The target was the mannitol operon repressor from Gammaproteobacteria.

Target sequence: MKLSEKDFEDFTEVLLKNTAELCPPEEQEIVKKITSFRQVLIEESDRGCALMAVAFIDELLIDLLKAYFIENEALIGRMLSSSGSLGSFSSRIDMAYALGLMSKNVVHDLNILRKIRNDFAHVSKPLTFEEDGLRSRCFALAVMPFPAGLKARSRFCRSMVIAANEIEFARLDLTKCQVRANYNGEKTATSLNELKKFVEDRFSVDLSNSI

Starting nanobody, numbered sequentially along the chain: QVQLVESGGGLVQPGGSLRLSCVASGFTDSGGSRVSMGWFRQAPGKEREGLSRITLGNGGKTSYSDSVKGRFTISRDNAKNTVYLQMNSLKPEDTAVYYCARREFFFSSNLPTIYWGQGTQVTVSS

Predicted starting complex, target first:
Amino acid sequence: MKLSEKDFEDFTEVLLKNTAELCPPEEQEIVKKITSFRQVLIEESDRGCALMAVAFIDELLIDLLKAYFIENEALIGRMLSSSGSLGSFSSRIDMAYALGLMSKNVVHDLNILRKIRNDFAHVSKPLTFEEDGLRSRCFALAVMPFPAGLKARSRFCRSMVIAANEIEFARLDLTKCQVRANYNGEKTATSLNELKKFVEDRFSVDLSNSI
Amino acid sequence: QVQLVESGGGLVQPGGSLRLSCVASGFTDSGGSRVSMGWFRQAPGKEREGLSRITLGNGGKTSYSDSVKGRFTISRDNAKNTVYLQMNSLKPEDTAVYYCARREFFFSSNLPTIYWGQGTQVTVSS
């Protein structure tokens, strides 16, 4: 039994209308972005699906971290570059988790998705999600209780969609870090001078060449 | 059975204030979804207008339409499953039926569900 192209279009219209009433434009863009990406994955091979899905998630992580860190394009760009401290998918997962921007079970699943992507990237031979090792990784996904009959690719894609939504809504809901106000060196100098005068008077000493 | 019940409407003079309440009941733990609640209004002969919304998770992010920003304040009491709309400096053009709505967006399906209250009348008149 197949749904027609018109049936999918009609469902999409109903969804967008329902979301518009409580869904400001930036949330609507998240729904559209993730829905559009899921459609692209439908026609992909298992390898294409895994490689594209992790690339998509990693792009969302980069956007999340940029939204969270202080406003300093040069510094943050350097940190996120391939040679920077946050230059790998795994380091970006760790940072987002350390900052409290992602949940533990999503992080668990993202690390599994990363390993699956690596398996597909490593070899030239044809692989599918149903190869024993890849299948076992997909069956270890734990962000939700999956139906027992759900196939490996479906588990992978469902976990990917959950992670994408968590990351994108965290980006909208976070409070950006602010640059700390400059240290008040004038206050410190004044306070040190006052202490010096107190000690000089109290102990009848001259501290002119001291702190 | 899930239900949203608005209260606090009524007749008020221009410049006056009202506080609307929306009590949610029957909703289960919303783990695995993003939940927000909001207020809408519909005056006779006009389209329904979104006024304000608040997320129920950490932080409690709020937003307001330009027509009510600065005059209306949305707030929540998660322990009482209640969302409030404090309406100040009321004008005759604020006269409408006011509706509470709750949106649950499930990350797994990328699909929303919206629940509506029955509405409460607010009339601003001399």

All structures and binding effects were predictions from computer-generated interfaces, not measurements.

In the first candidate, carrying p.Gly38Ser in CDR1 and p.Asn110Glu in CDR3, predicted recognition of the target was poorer than in the starting design, which remained the template. Binder Gly38 had only grazed target Leu22, whereas Asn110 had rested against target Ile34 and hydrogen-bonded to Thr35, Asn165 and the Val31 backbone. Glutamate cannot replace an amide as a hydrogen-bond donor, which may have mattered, but the candidate could not be placed reliably and neither substitution was isolated.

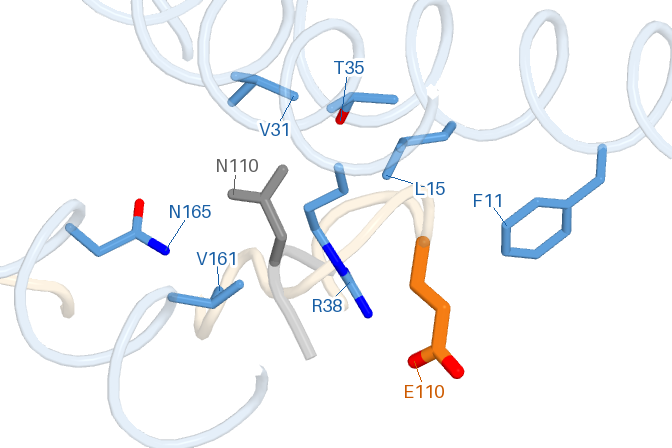
The p.Asn110Glu substitution, overlaid on the starting pose near target Val31, Thr35 and Asn165, with the old side chain gray, the new one orange and target residues blue. Throughout, dashed lines are the polar contacts of just the one model drawn; the discussion ignores those that don't recur across predictions.

Pairing p.Arg34Lys in CDR1 with p.Lys61Gln in CDR2 had an unfavorable computed effect on binding. Binder Arg34 had formed salt bridges with target Glu27 and Asp173 and leaned on Phe169, while binder Lys61 lay against Asp173. Shortening one cation and removing another may have weakened pairing with these acids, although no dependable pose was obtained.

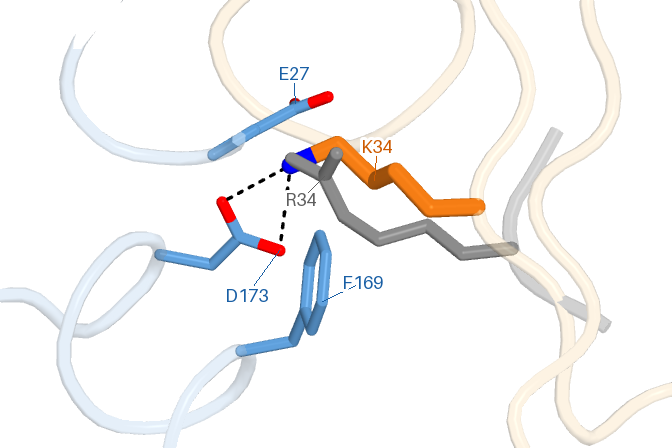
The p.Arg34Lys substitution beside target Glu27, Phe169 and Asp173.

With p.Arg34Tyr, modelled binding improved over the template. The tyrosine gave up both salt bridges but hydrogen-bonded to target Glu27 and packed against Glu27, Phe169 and Asp173. In the binder's CDR2, Thr55 and the Gly59 backbone also gained hydrogen bonds to target Asp173. An aromatic ring with a polar tip apparently suited this mixed acidic and aromatic surface, and the substitution was carried forward.

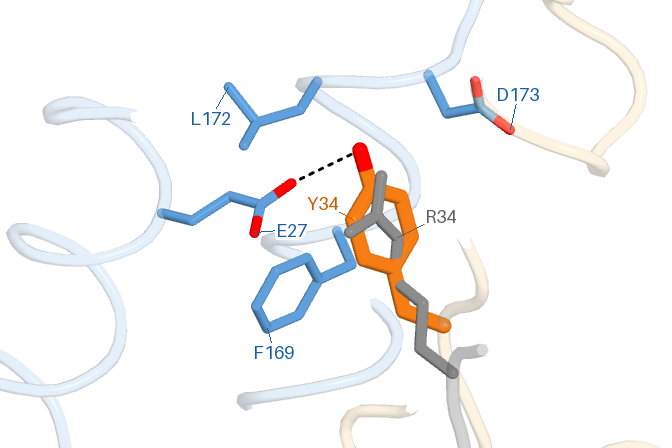
The p.Arg34Tyr substitution among target Glu27, Phe169, Leu172 and Asp173.

Given p.Pro112Ala in CDR3, predicted binding rose, and this candidate became the template. Proline had lain against target Leu16 and Thr19, whereas alanine only brushed Cys23, and binder Tyr34 lost its hydrogen bond to target Glu27. The contacts therefore did not explain the gain. Removing the proline ring may have let the loop settle more comfortably.

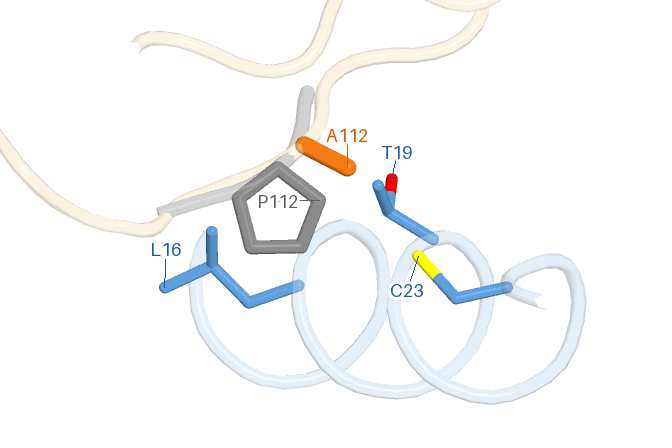
The p.Pro112Ala substitution near target Leu16, Thr19 and Cys23.

The p.Ala112Gln candidate was predicted to bind the target worse. Glutamine exchanged the faint contact with target Cys23 for equally faint ones with Leu15, Leu16 and Thr19, and the binder shifted position. New hydrogen bonds from binder Tyr34 to target Glu27 and from binder Arg53 to the target Leu22 backbone did not compensate, suggesting that the longer side chain fitted poorly.

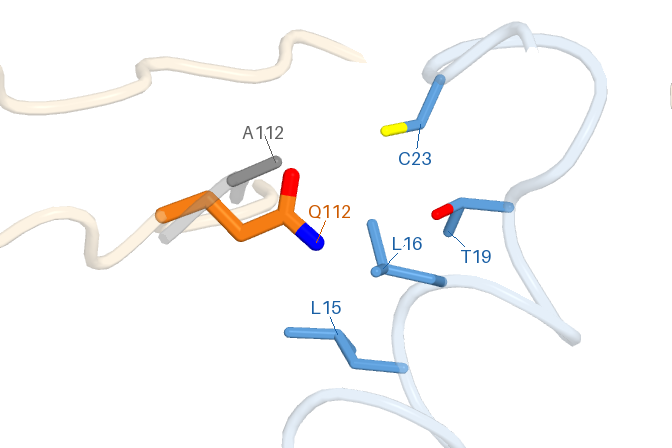
The p.Ala112Gln substitution near target Leu15, Leu16, Thr19 and Cys23.

Between p.Lys61Ile and the template, the computed advantage lay with the template. Lysine had packed against target Asp173 and donated a hydrogen bond to the Leu174 backbone, while isoleucine merely skimmed these residues and Leu172. Several CDR3 contacts also rearranged. The branched hydrocarbon probably lacked the reach and polar tip that this site favored.

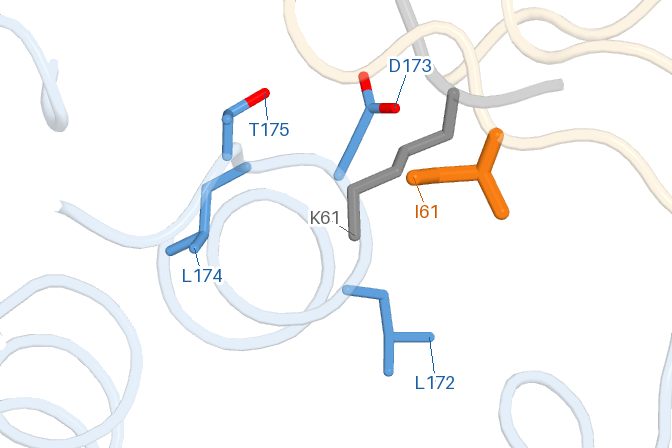
The p.Lys61Ile substitution alongside target Leu172, Asp173, Leu174 and Thr175.

In the p.Gly57Asp candidate, altered in CDR2, predicted recognition was far poorer than in the template. Glycine had sat just within reach of target Asp173, and the new aspartate found no stable partner. Binder Thr55 and Gly59 lost their hydrogen bonds to Asp173, although binder Tyr34 gained one. Repulsion between the carboxylates, or the loss of glycine's flexibility, plausibly disturbed the loop.

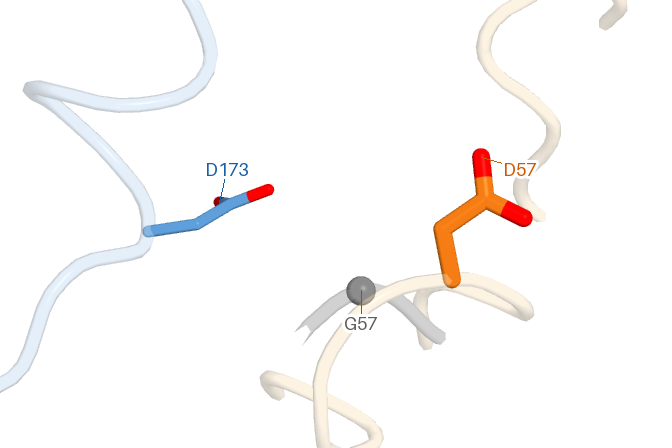
The p.Gly57Asp substitution and target Asp173.

The modelled effect of p.Tyr34Gly together with p.Asn110Tyr was unfavorable for binding. Glycine reduced the packing against target Glu27, Phe169 and Asp173 to a trace of contact with Phe169. Binder Tyr110 lay against target Leu15, Val31 and Asn165 but lacked the asparagine's hydrogen bond to Asn165. Either loss could have been responsible, and new CDR2 backbone bonds to target Asp173 did not offset them.

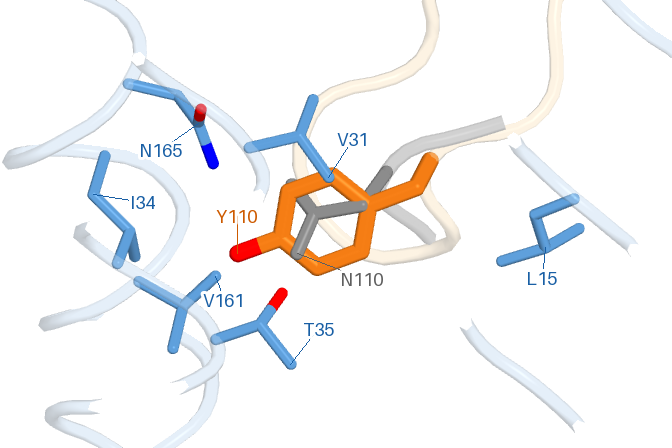
The p.Asn110Tyr substitution near target Leu15, Val31 and Asn165.

With p.Leu111Phe and p.Thr113Ile in CDR3, predicted binding improved, and both entered the template. Neither original residue had held a persistent contact. Binder Phe111 now packed against target Leu15 and Asn18, and binder Ile113 lightly touched target Leu22. Elsewhere in the binder, Tyr34 gained a hydrogen bond to target Asp173 and Arg103 lost some packing. Added hydrophobic coverage of the helix may have helped, but the gain could not be assigned to either substitution.

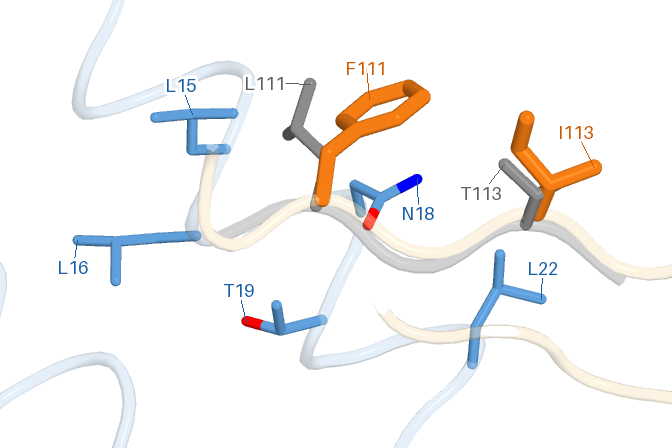
The p.Leu111Phe and p.Thr113Ile substitutions near target Leu15, Asn18 and Leu22.

Given p.Tyr34Leu and p.Lys61Asp, computed binding dropped sharply. Both original residues had contacted target Asp173, with the tyrosine also covering target Glu27 and Phe169 and the lysine bonding to the Leu174 backbone. No reliable pose emerged, so any explanation rested on chemistry alone: the leucine side chain cannot hydrogen-bond, and aspartate would bring negative charge close to an acid.

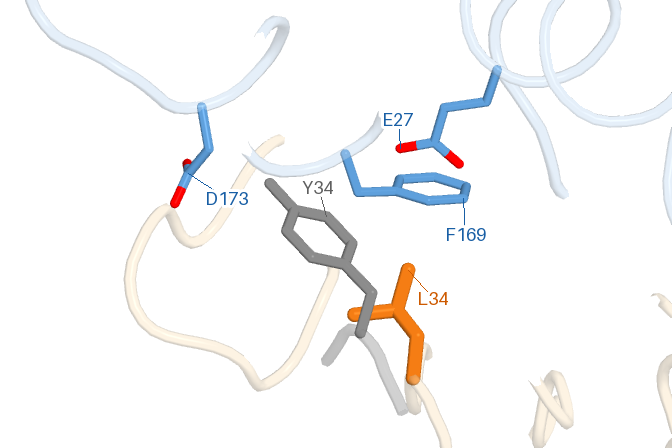
The p.Tyr34Leu substitution beside target Glu27, Phe169 and Asp173.

The p.Thr55His candidate was expected to bind worse than the template. In CDR2, the threonine's hydrogen bond to target Asp173 gave way to simple packing, and binder Tyr34 and the Asn58 backbone also lost their bonds to that aspartate. The small hydroxyl seemed to fit this polar network better than a bulky imidazole.

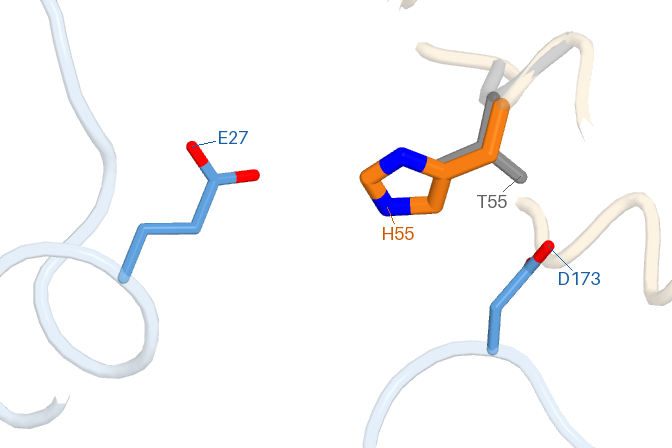
The p.Thr55His substitution near target Glu27 and Asp173.

When p.Phe105Ile and p.Ile113Gln, both in CDR3, were jointly compared with the template, the predicted advantage went to the candidate. Binder Ile105 kept the phenylalanine's contacts with target Cys23, Val31 and Phe169 and exchanged Thr19 for Glu27, while position 113 still only grazed target Leu22. Binder Arg103 regained packing against target Leu22 and Cys23, and binder Tyr34 reached target Leu172 but lost its bond to Asp173. The smaller hydrophobe may have let its neighbors approach more closely, although neither substitution was tested alone. Both were carried forward.

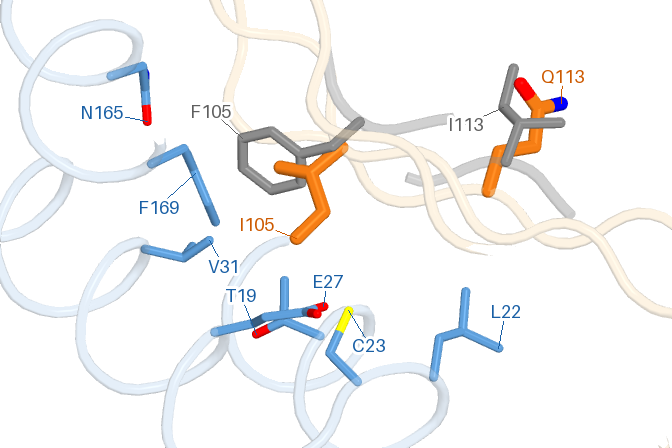
The p.Phe105Ile and p.Ile113Gln substitutions among target Leu22, Cys23, Glu27, Val31 and Phe169.

In the p.Phe107Val candidate, modelled recognition was poorer than in the template. This CDR3 phenylalanine had spanned target Ile162, Asn165, Glu166 and Phe169. Valine preserved the backbone hydrogen bond to Asn165 but no longer reached Ile162 or Glu166, suggesting that this helical face called for a broad side chain.

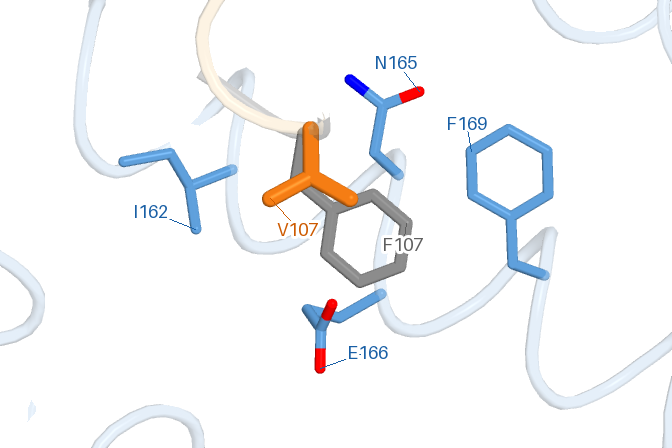
The p.Phe107Val substitution facing target Ile162, Asn165, Glu166 and Phe169.

The predicted effect of p.Asn110Leu was strongly unfavorable for binding. Asparagine had nestled against target Val31 and Thr35 and hydrogen-bonded to Asn165, whereas leucine lay against target Thr12 and Leu16 instead. Binder Phe107 also lost its backbone bond to Asn165. Since leucine and asparagine are similar in size, the amide probably helped hold CDR3 in place.

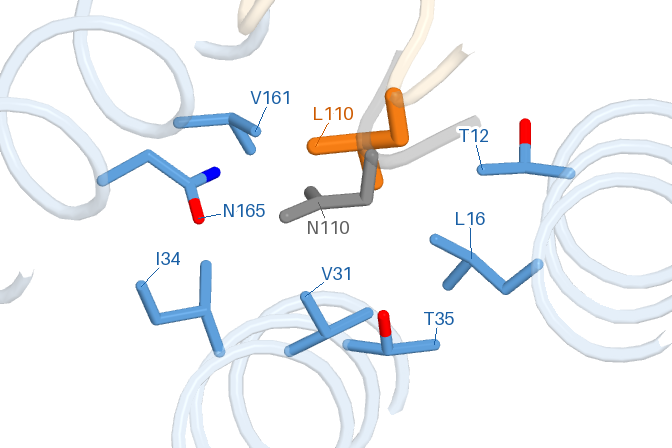
The p.Asn110Leu substitution with target Thr12, Leu16, Val31, Thr35 and Asn165.

With p.Gly59Asn in CDR2, computed binding held roughly steady, and the template was retained. Glycine had bonded to target Asp173 through its own backbone; asparagine bonded to the Asp173 backbone and packed against that residue and Leu174. Binder Arg103 meanwhile lost its hydrogen bond to the target Leu22 backbone, so gains and losses may have cancelled.

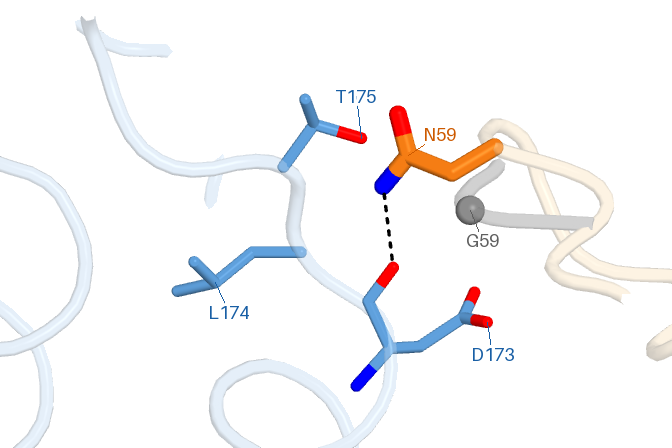
The p.Gly59Asn substitution beside target Asp173, Leu174 and Thr175.

Given p.Gly59Tyr and p.Asn110Tyr, predicted binding fell steeply. Binder Tyr59 covered target Asp173, Leu174 and Thr175, and binder Tyr110 contacted target Leu15, Val31, Ile34, Thr35 and Val161. However, the original hydrogen bonds to target Asp173 and Asn165 were absent, and binder Phe111 lost contact with target Leu15. Wider packing apparently could not replace those polar links, though each substitution's share was unresolved.

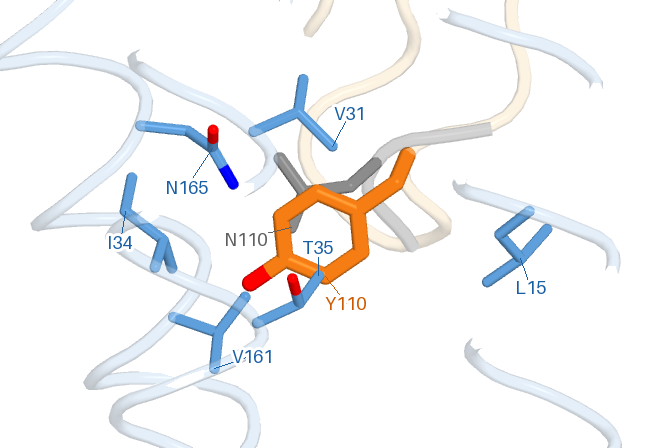
The p.Asn110Tyr substitution among target Leu15, Val31, Ile34, Thr35, Val161 and Asn165.

The p.Phe111Leu candidate was predicted to bind about as well as the template, which kept its phenylalanine. Leucine maintained the contact with target Leu15 and gave up that with Asn18. In this background, either hydrophobic side chain appeared sufficient.

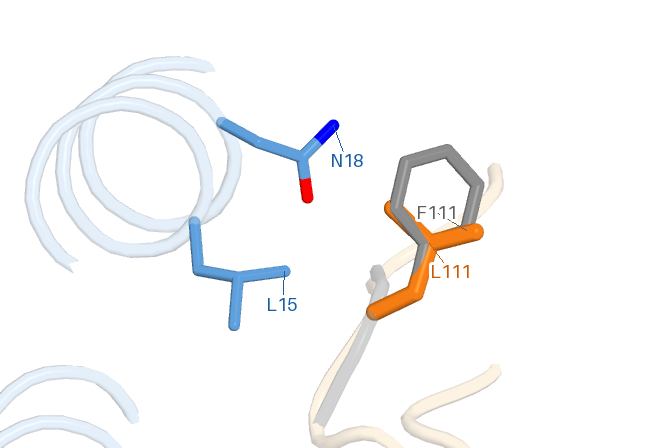
The p.Phe111Leu substitution beside target Leu15 and Asn18.

Between p.Ala112Ile and the template, modelled binding favored the template. There, alanine rested against target Leu22 and made a backbone hydrogen bond to Asn18; isoleucine lost both and only brushed Leu16. Binder Arg53 also lost its salt bridge to target Glu26. Together with the proline and glutamine results, this suggested a preference for a small residue at position 112.

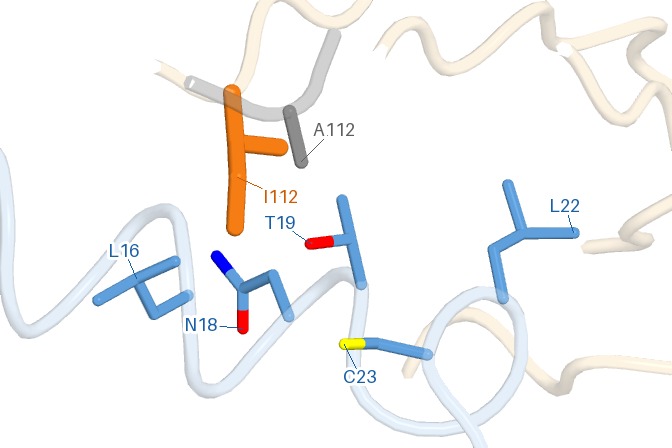
The p.Ala112Ile substitution near target Leu16, Asn18 and Leu22.

The best design overall carried p.Arg34Tyr, p.Phe105Ile, p.Leu111Phe, p.Pro112Ala and p.Thr113Gln relative to the start. It was predicted to bind far better than the starting nanobody, and its interface was modelled with confidence.

Final sequence: QVQLVESGGGLVQPGGSLRLSCVASGFTDSGGSYVSMGWFRQAPGKEREGLSRITLGNGGKTSYSDSVKGRFTISRDNAKNTVYLQMNSLKPEDTAVYYCARREIFFSSNFAQIYWGQGTQVTVSS

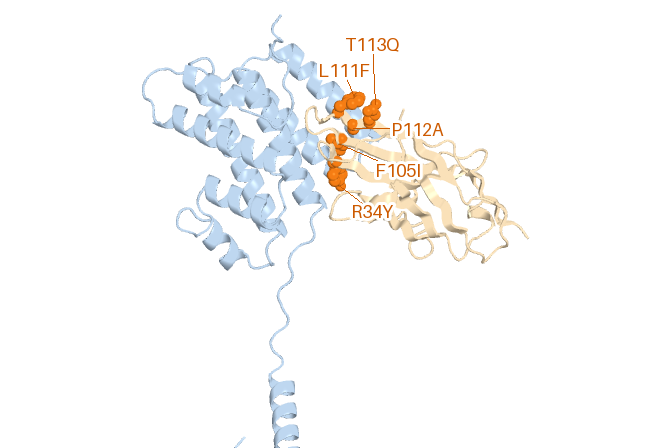
The whole final complex, with the target pale blue, the binder pale orange and side chains that differ from the start as orange spheres.

Overall, the predictions favored a binder whose CDR3 combined hydrophobic packing with a few precise hydrogen bonds. They preferred a broad aromatic at 107 across target Ile162 to Phe169, asparagine at 110 bonding to target Asn165, and a small alanine at 112 near target Asn18 and Leu22. The best design also placed isoleucine at 105 between target Val31 and Phe169, while either phenylalanine or leucine served at 111. Binder Arg53 paired with target Glu26 and Glu27, and binder Arg103 bonded to the target Leu22 backbone, though neither was varied.

Around target Asp173, the predictions favored binder tyrosine at 34, threonine at 55, glycine at 57 and lysine at 61, with glycine or asparagine tolerated at 59. They disfavored acidic residues near that aspartate, a smaller side chain at 107, added bulk at 112, and exchanging the hydrogen bonds at 55, 61 or 110 for packing alone.